The site on this target, a nuclear transport factor 2 family protein from Actinomycetota, posed a problem of mixed chemistry. Alanines, prolines and tyrosines lay among charged side chains and exposed backbone, so a binder had to cover nonpolar surface without leaving polar groups stranded.

Target sequence: MTRVRAESSGGAMDPQKVLALCREHAGAEAEYDVERVLATLVAQPRFEFFPLRKHITGRASIEKFYREQYPKFGPTVAGYEVIGEWTNEIAALQEYTIDVTEADGSTTRYYVISMMPGDDETGLLTGERLYCDEGFVRALLGPLFDLLQPIV

Starting nanobody, numbered sequentially rather than by an antibody scheme: QVQLVETGGGLVQAGGSLRLSCAASGSTSRIAINGWFRQAPGKEREFVATIIKSSGSTYYADSVKGRFTISRDNGKNMVYLQMHSLKPEDTAIYYCAATVVDYSDGLDFKSYWGQGTQVTVSS

All structures and binding effects described here were predicted by computation, not measured in a laboratory. Each round made one or more swaps in the parent, the best nanobody up to that point, and was compared with it.

## Round 1: L107Y

The binder's L107, in CDR3, rested against the target's helical A26 and A30. With tyrosine there, predicted binding was far weaker. No reliable pose emerged, perhaps because the surface over these alanines could not accommodate a long, rigid ring.

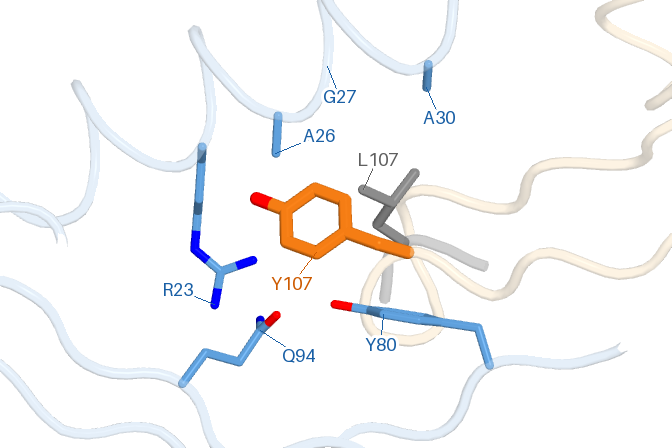
L107Y near target A26, G27, A30 and Y80, with the old side chain in gray, the new one in orange and target residues in blue. The close-ups each come from a single predicted structure, whose polar contacts are dashed; a bond that most other predictions lack is treated as absent in the text.

## Round 2: Y103D

Y103 in CDR3 lay against the target's E31 and hydrogen-bonded to it. The aspartate variant underperformed badly in silico and could not be placed with confidence. The swap probably traded a hydrogen-bond donor for a charge that E31 would repel.

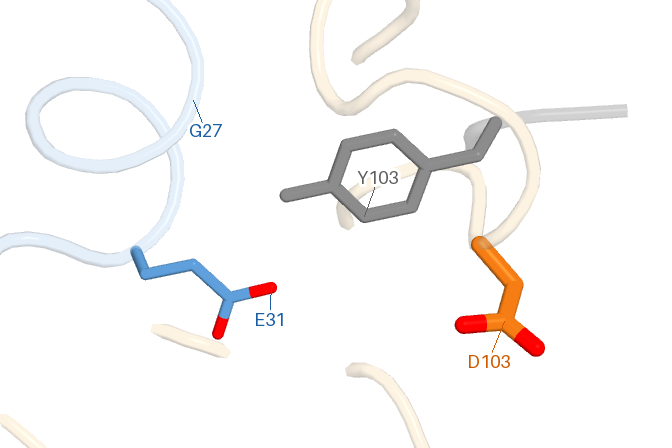
Y103D beside target G27 and E31.

## Round 3: I33K

In CDR1, I33 touched the target's Y32, P71 and P75. Lysine was predicted to be strongly deleterious. The binding mode became uncertain, plausibly because burying a charge among an aromatic ring and prolines is costly.

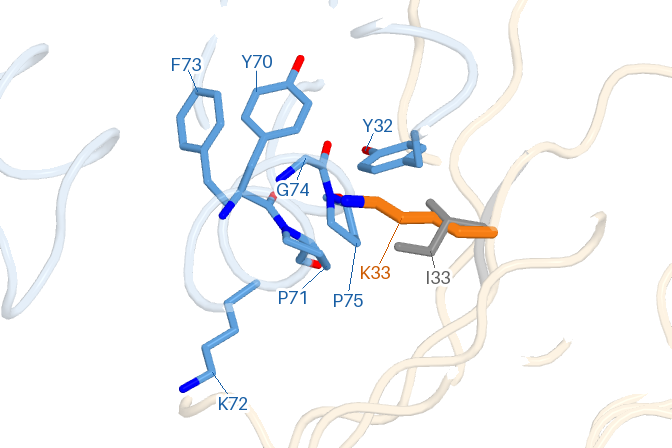
I33K overlaid on the parent's pose, with target Y32, P71 and P75.

## Round 4: V101I

V101 in CDR3 contacted the target's A30 and E31. Isoleucine adds only one carbon, yet predicted binding fell sharply and no dependable pose was found. The fit may have been tight, though the contacts did not explain so large an effect.

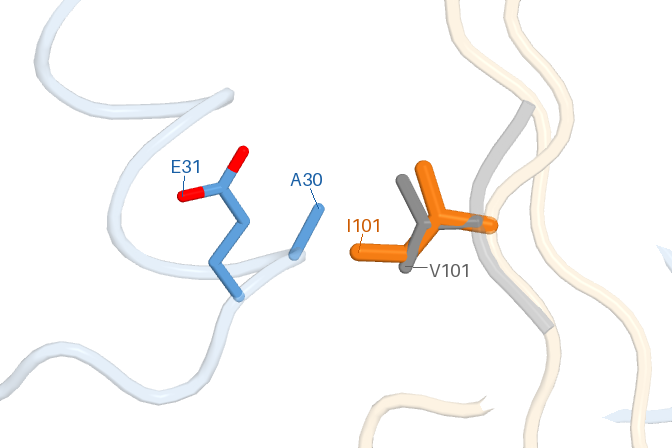
V101I next to target A30 and E31.

## Round 5: Y59D

Y59 in CDR2 leaned on the target's R67 and P71 and hydrogen-bonded to the R67 backbone. Aspartate underperformed by a wide margin in silico.

D59 formed a salt bridge with target K72, and the binder's W113 gained a hydrogen bond to the P75 backbone, but I33 lost contact with P75. An exposed ion pair apparently could not replace nonpolar cover over P71.

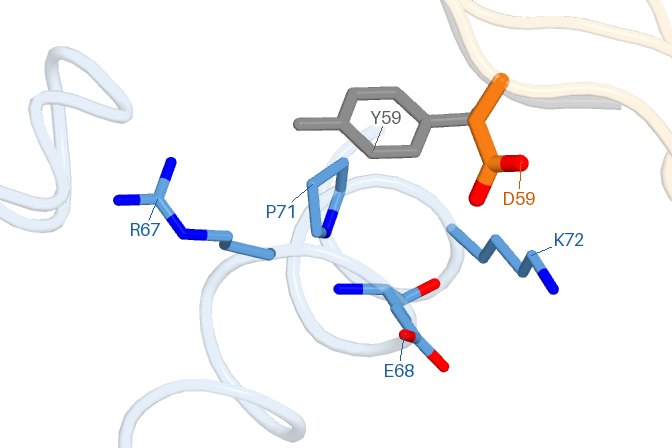
Y59D among target R67, E68, P71 and K72.

## Round 6: T99Y

T99 in CDR3 only grazed the target's Y32, G74 and P75. Predicted binding was much weaker with tyrosine, and the model gave no trustworthy pose. The light contact probably marked a gap too small for a ring.

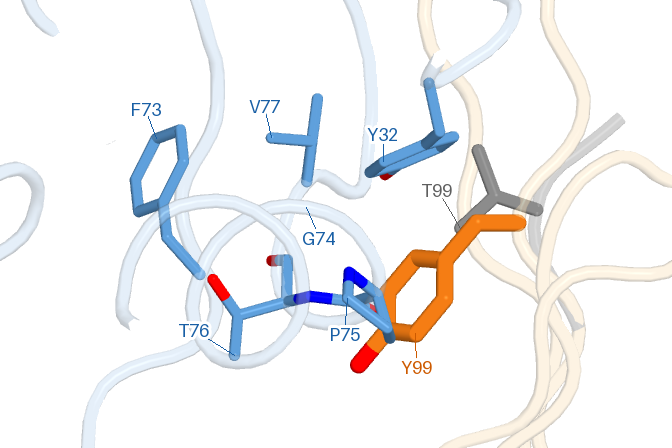
T99Y overlaid on the parent's pose, with target Y32, G74 and P75.

## Round 7: I33L

This swap returned to I33 and its contacts with target Y32, P71 and P75. Leucine was predicted to be beneficial, and the variant became the parent.

L33 kept the same partners. The binder's T99 now pressed on Y32, and W113 met P75 and hydrogen-bonded to its backbone, while F37 lost target T76. Moving the side-chain branch outward likely let the neighbors settle closer while keeping the patch nonpolar.

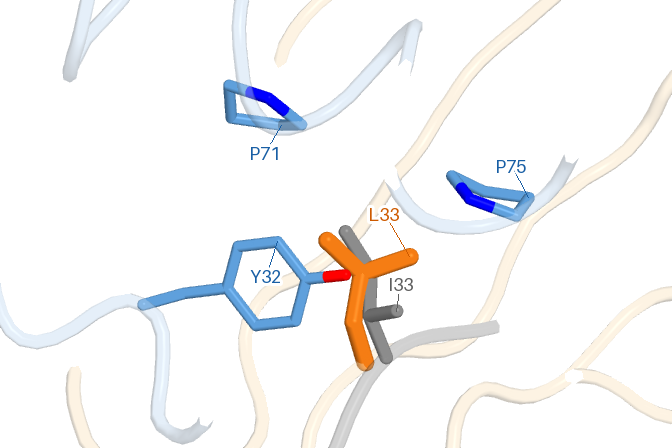
I33L against target Y32, P71 and P75.

## Round 8: Y59I

In the new parent, Y59 touched target R67, E68 and P71 and retained its hydrogen bond to the R67 backbone. The isoleucine variant outperformed it in silico and was carried forward.

I59 gave up R67 but stayed against E68 and P71. Taken with the aspartate result, this suggested that nonpolar contact mattered more here than the hydrogen bond.

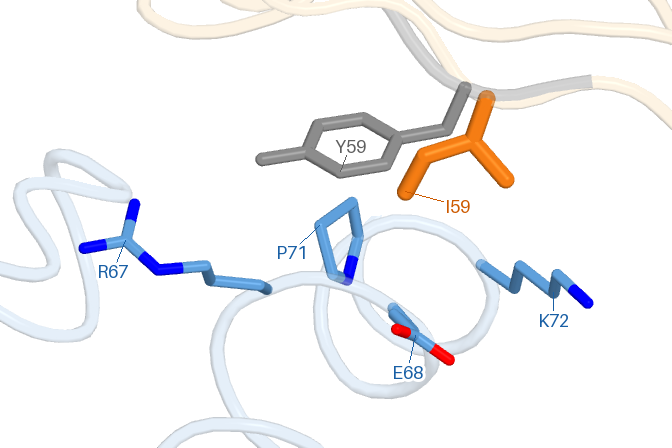
Y59I with target R67, E68, P71 and K72.

## Round 9: S111V

S111 in CDR3 sat against target P75 and hydrogen-bonded to the backbone of G74, P75 and V77, including a main-chain link to V77. Valine weakened predicted binding.

V111 kept only the P75 contact. The binder's T99 also lost G74, and W113 lost its hydrogen bond to P75. With no hydroxyl, valine presumably left this stretch of target backbone unsatisfied.

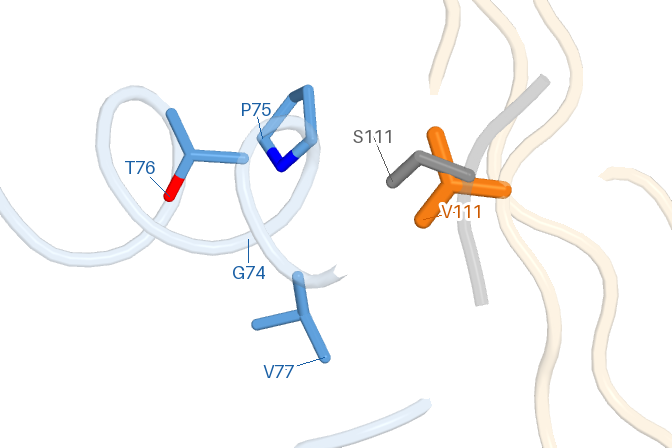
S111V alongside target G74, P75, T76 and V77.

## Round 10: D108E

D108 in CDR3 made only glancing contact with target Y80. Glutamate was predicted to be neutral, and the parent was kept. E108 was just as peripheral, so the extra length seemed to find nothing to engage.

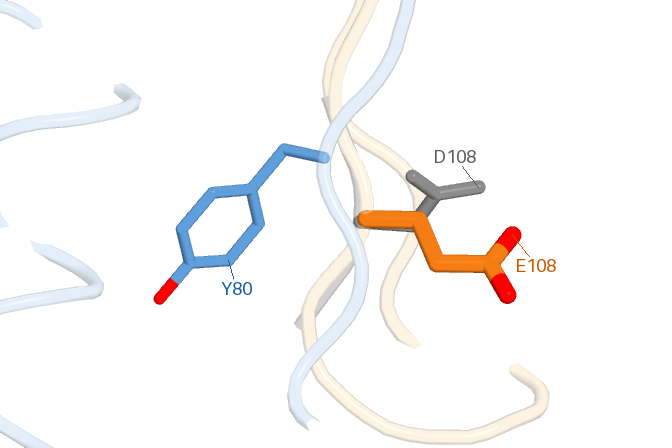
D108E near target Y80.

## Round 11: T99L

By now T99 was seated against target Y32, G74 and P75. Leucine was predicted to be highly deleterious.

L99 held only Y32. The binder's A32 lost that same tyrosine, although F37 regained target T76. Like tyrosine before it, leucine was probably too large for the space.

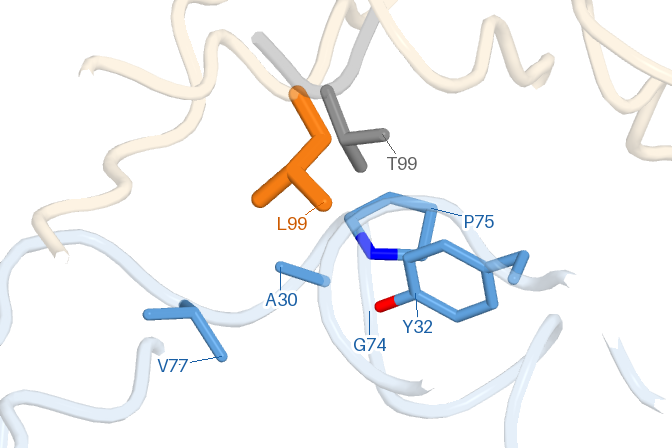
T99L with target Y32, G74 and P75.

## Round 12: F109P

F109 in CDR3 covered the target's V77 and Y80. The proline variant fell far behind the parent in silico.

P109 retained Y80 alone, while the binder's I59 lost E68 and T99 lost G74 and P75. Removing the large ring and constraining the backbone may have disturbed the seating of the whole loop.

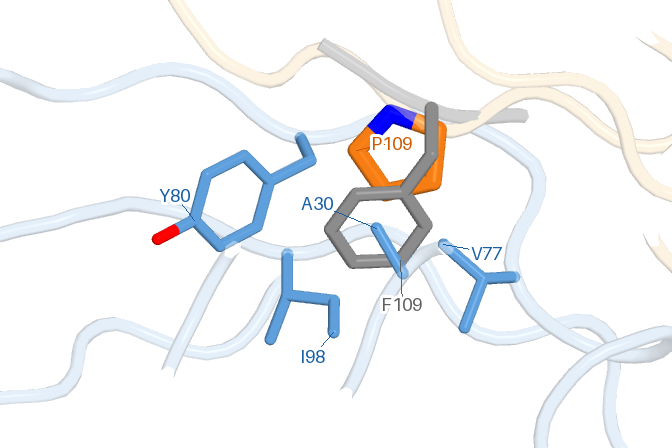
F109P near target A30, V77 and Y80.

## Round 13: I59H+T99W+S111F

I59 touched target E68 and P71, T99 touched Y32, G74 and P75, and S111 bonded to the backbone from G74 to V77. Together the swaps made predicted binding far weaker.

No credible pose remained. No single swap could be blamed, but bulk at 99 and loss of the hydroxyl at 111 both echoed earlier setbacks.

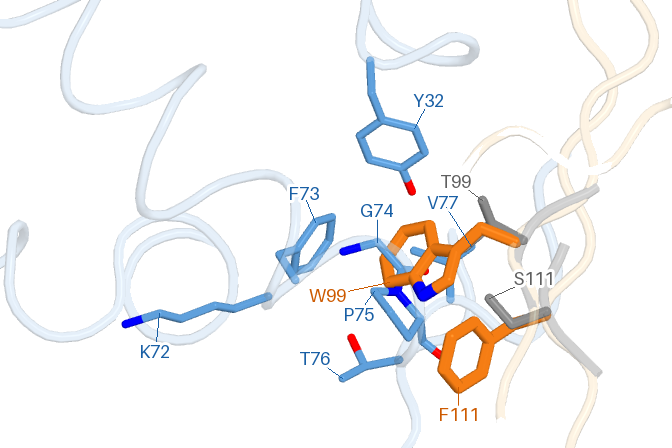
S111F and T99W overlaid on the parent's pose, with target Y32, G74, P75 and V77.

## Round 14: V101F+L107V+F109L

In CDR3, V101 contacted target A30, L107 contacted A26, G27 and A30, and F109 contacted V77 and Y80. The combination underperformed severely in silico.

The pose shifted, and none of the new residues held a consistent target contact. The binder's Y103 lost its hydrogen bond to E31, I59 lost E68, and T99 lost P75. All the swaps were hydrophobic, so shape was the likely problem, though their effects could not be separated.

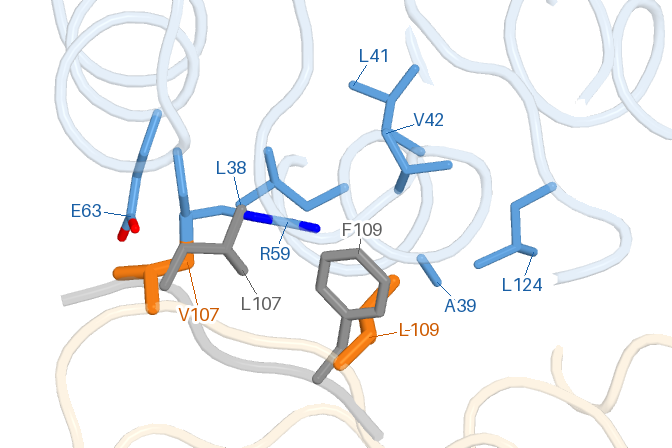
F109L and L107V with the parent overlaid on the new pose, near target L38, A39, L41 and V42.

## Round 15: I52T+T99V+D108S

I52 in CDR2 touched target Y32, T99 lay against Y32, G74 and P75, and D108 brushed Y80. Predicted binding was stronger, and this variant became the parent.

Each new residue kept its predecessor's partners. The binder's T50 gained P71, and S54 met D33 and hydrogen-bonded to the backbone of target Y32. Hydrogen bonds from the binder's R45 to A103 and from S111 to G74 disappeared. Valine may have suited 99 by matching threonine's shape without its polarity, and a smaller residue at 52 may have let CDR2 approach. None of the swaps was tested alone.

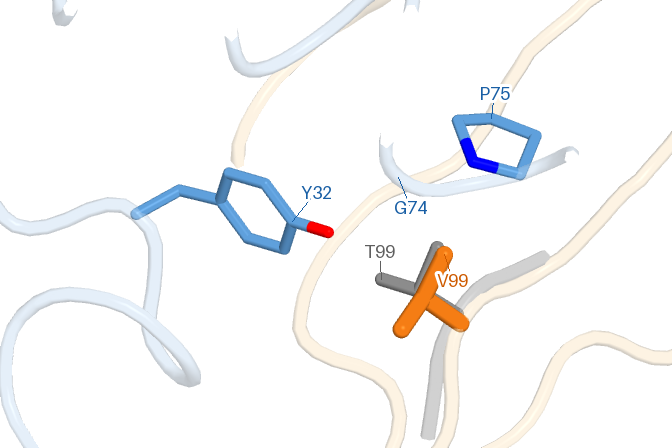
T99V against target Y32, G74 and P75.

## Round 16: S54T+K110A+S111F

S54 touched target D33 and bonded to the Y32 backbone, K110 skimmed V77, A78 and G79, and S111 bonded to the P75 and V77 backbone. The set was predicted to be strongly deleterious, and the parent stood.

The complex could not be modelled with confidence. S111F was a reasonable suspect, since every variant lacking that serine had done worse, but the other swaps may have contributed.

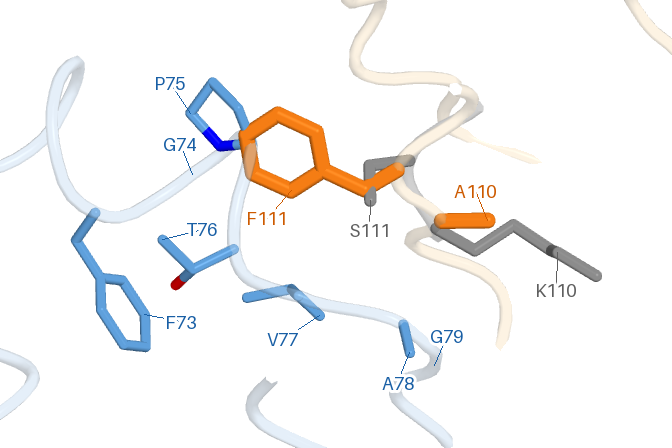
S111F and K110A overlaid on the parent's pose, with target P75, V77, A78 and G79.

## What the target wanted

The best design came from round 15 and carried I33L+I52T+Y59I+T99V+D108S. It far outperformed the starting nanobody in silico, with a confidently predicted interface.

Final sequence: QVQLVETGGGLVQAGGSLRLSCAASGSTSRIALNGWFRQAPGKEREFVATITKSSGSTIYADSVKGRFTISRDNGKNMVYLQMHSLKPEDTAIYYCAAVVVDYSDGLSFKSYWGQGTQVTVSS

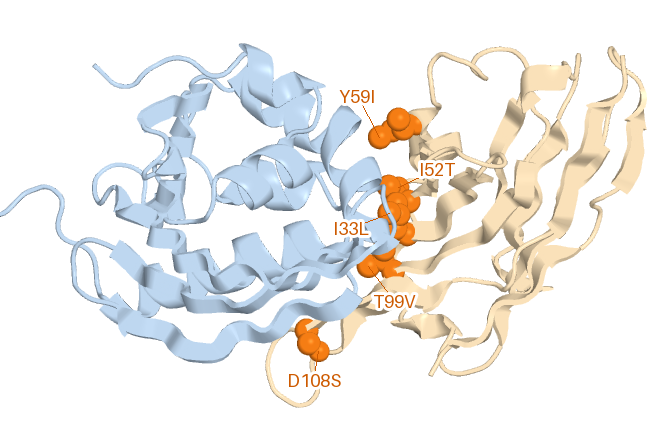
The final complex, with the target in pale blue, the binder in pale orange and side chains that differ from the start as orange spheres.

The predictions favored closely fitted nonpolar side chains over the target's Y32, P71, G74 and P75: leucine at binder position 33, isoleucine at 59, and a small branched residue, valine or threonine, at 99. Across target A26, A30, V77 and Y80, they favored keeping the binder's V101, L107 and F109.

The preferred polar contacts came from uncharged side chains, with binder Y103 bonding to target E31 and S111 to the backbone of P75 and V77. S54 added a link to the target's Y32 backbone, although its value was never isolated. Position 108 appeared tolerant.

The predictions argued against lysine at 33, aspartate at 59 or 103, larger side chains at 99, 101 or 107, proline at 109, and removing the hydroxyl at 111.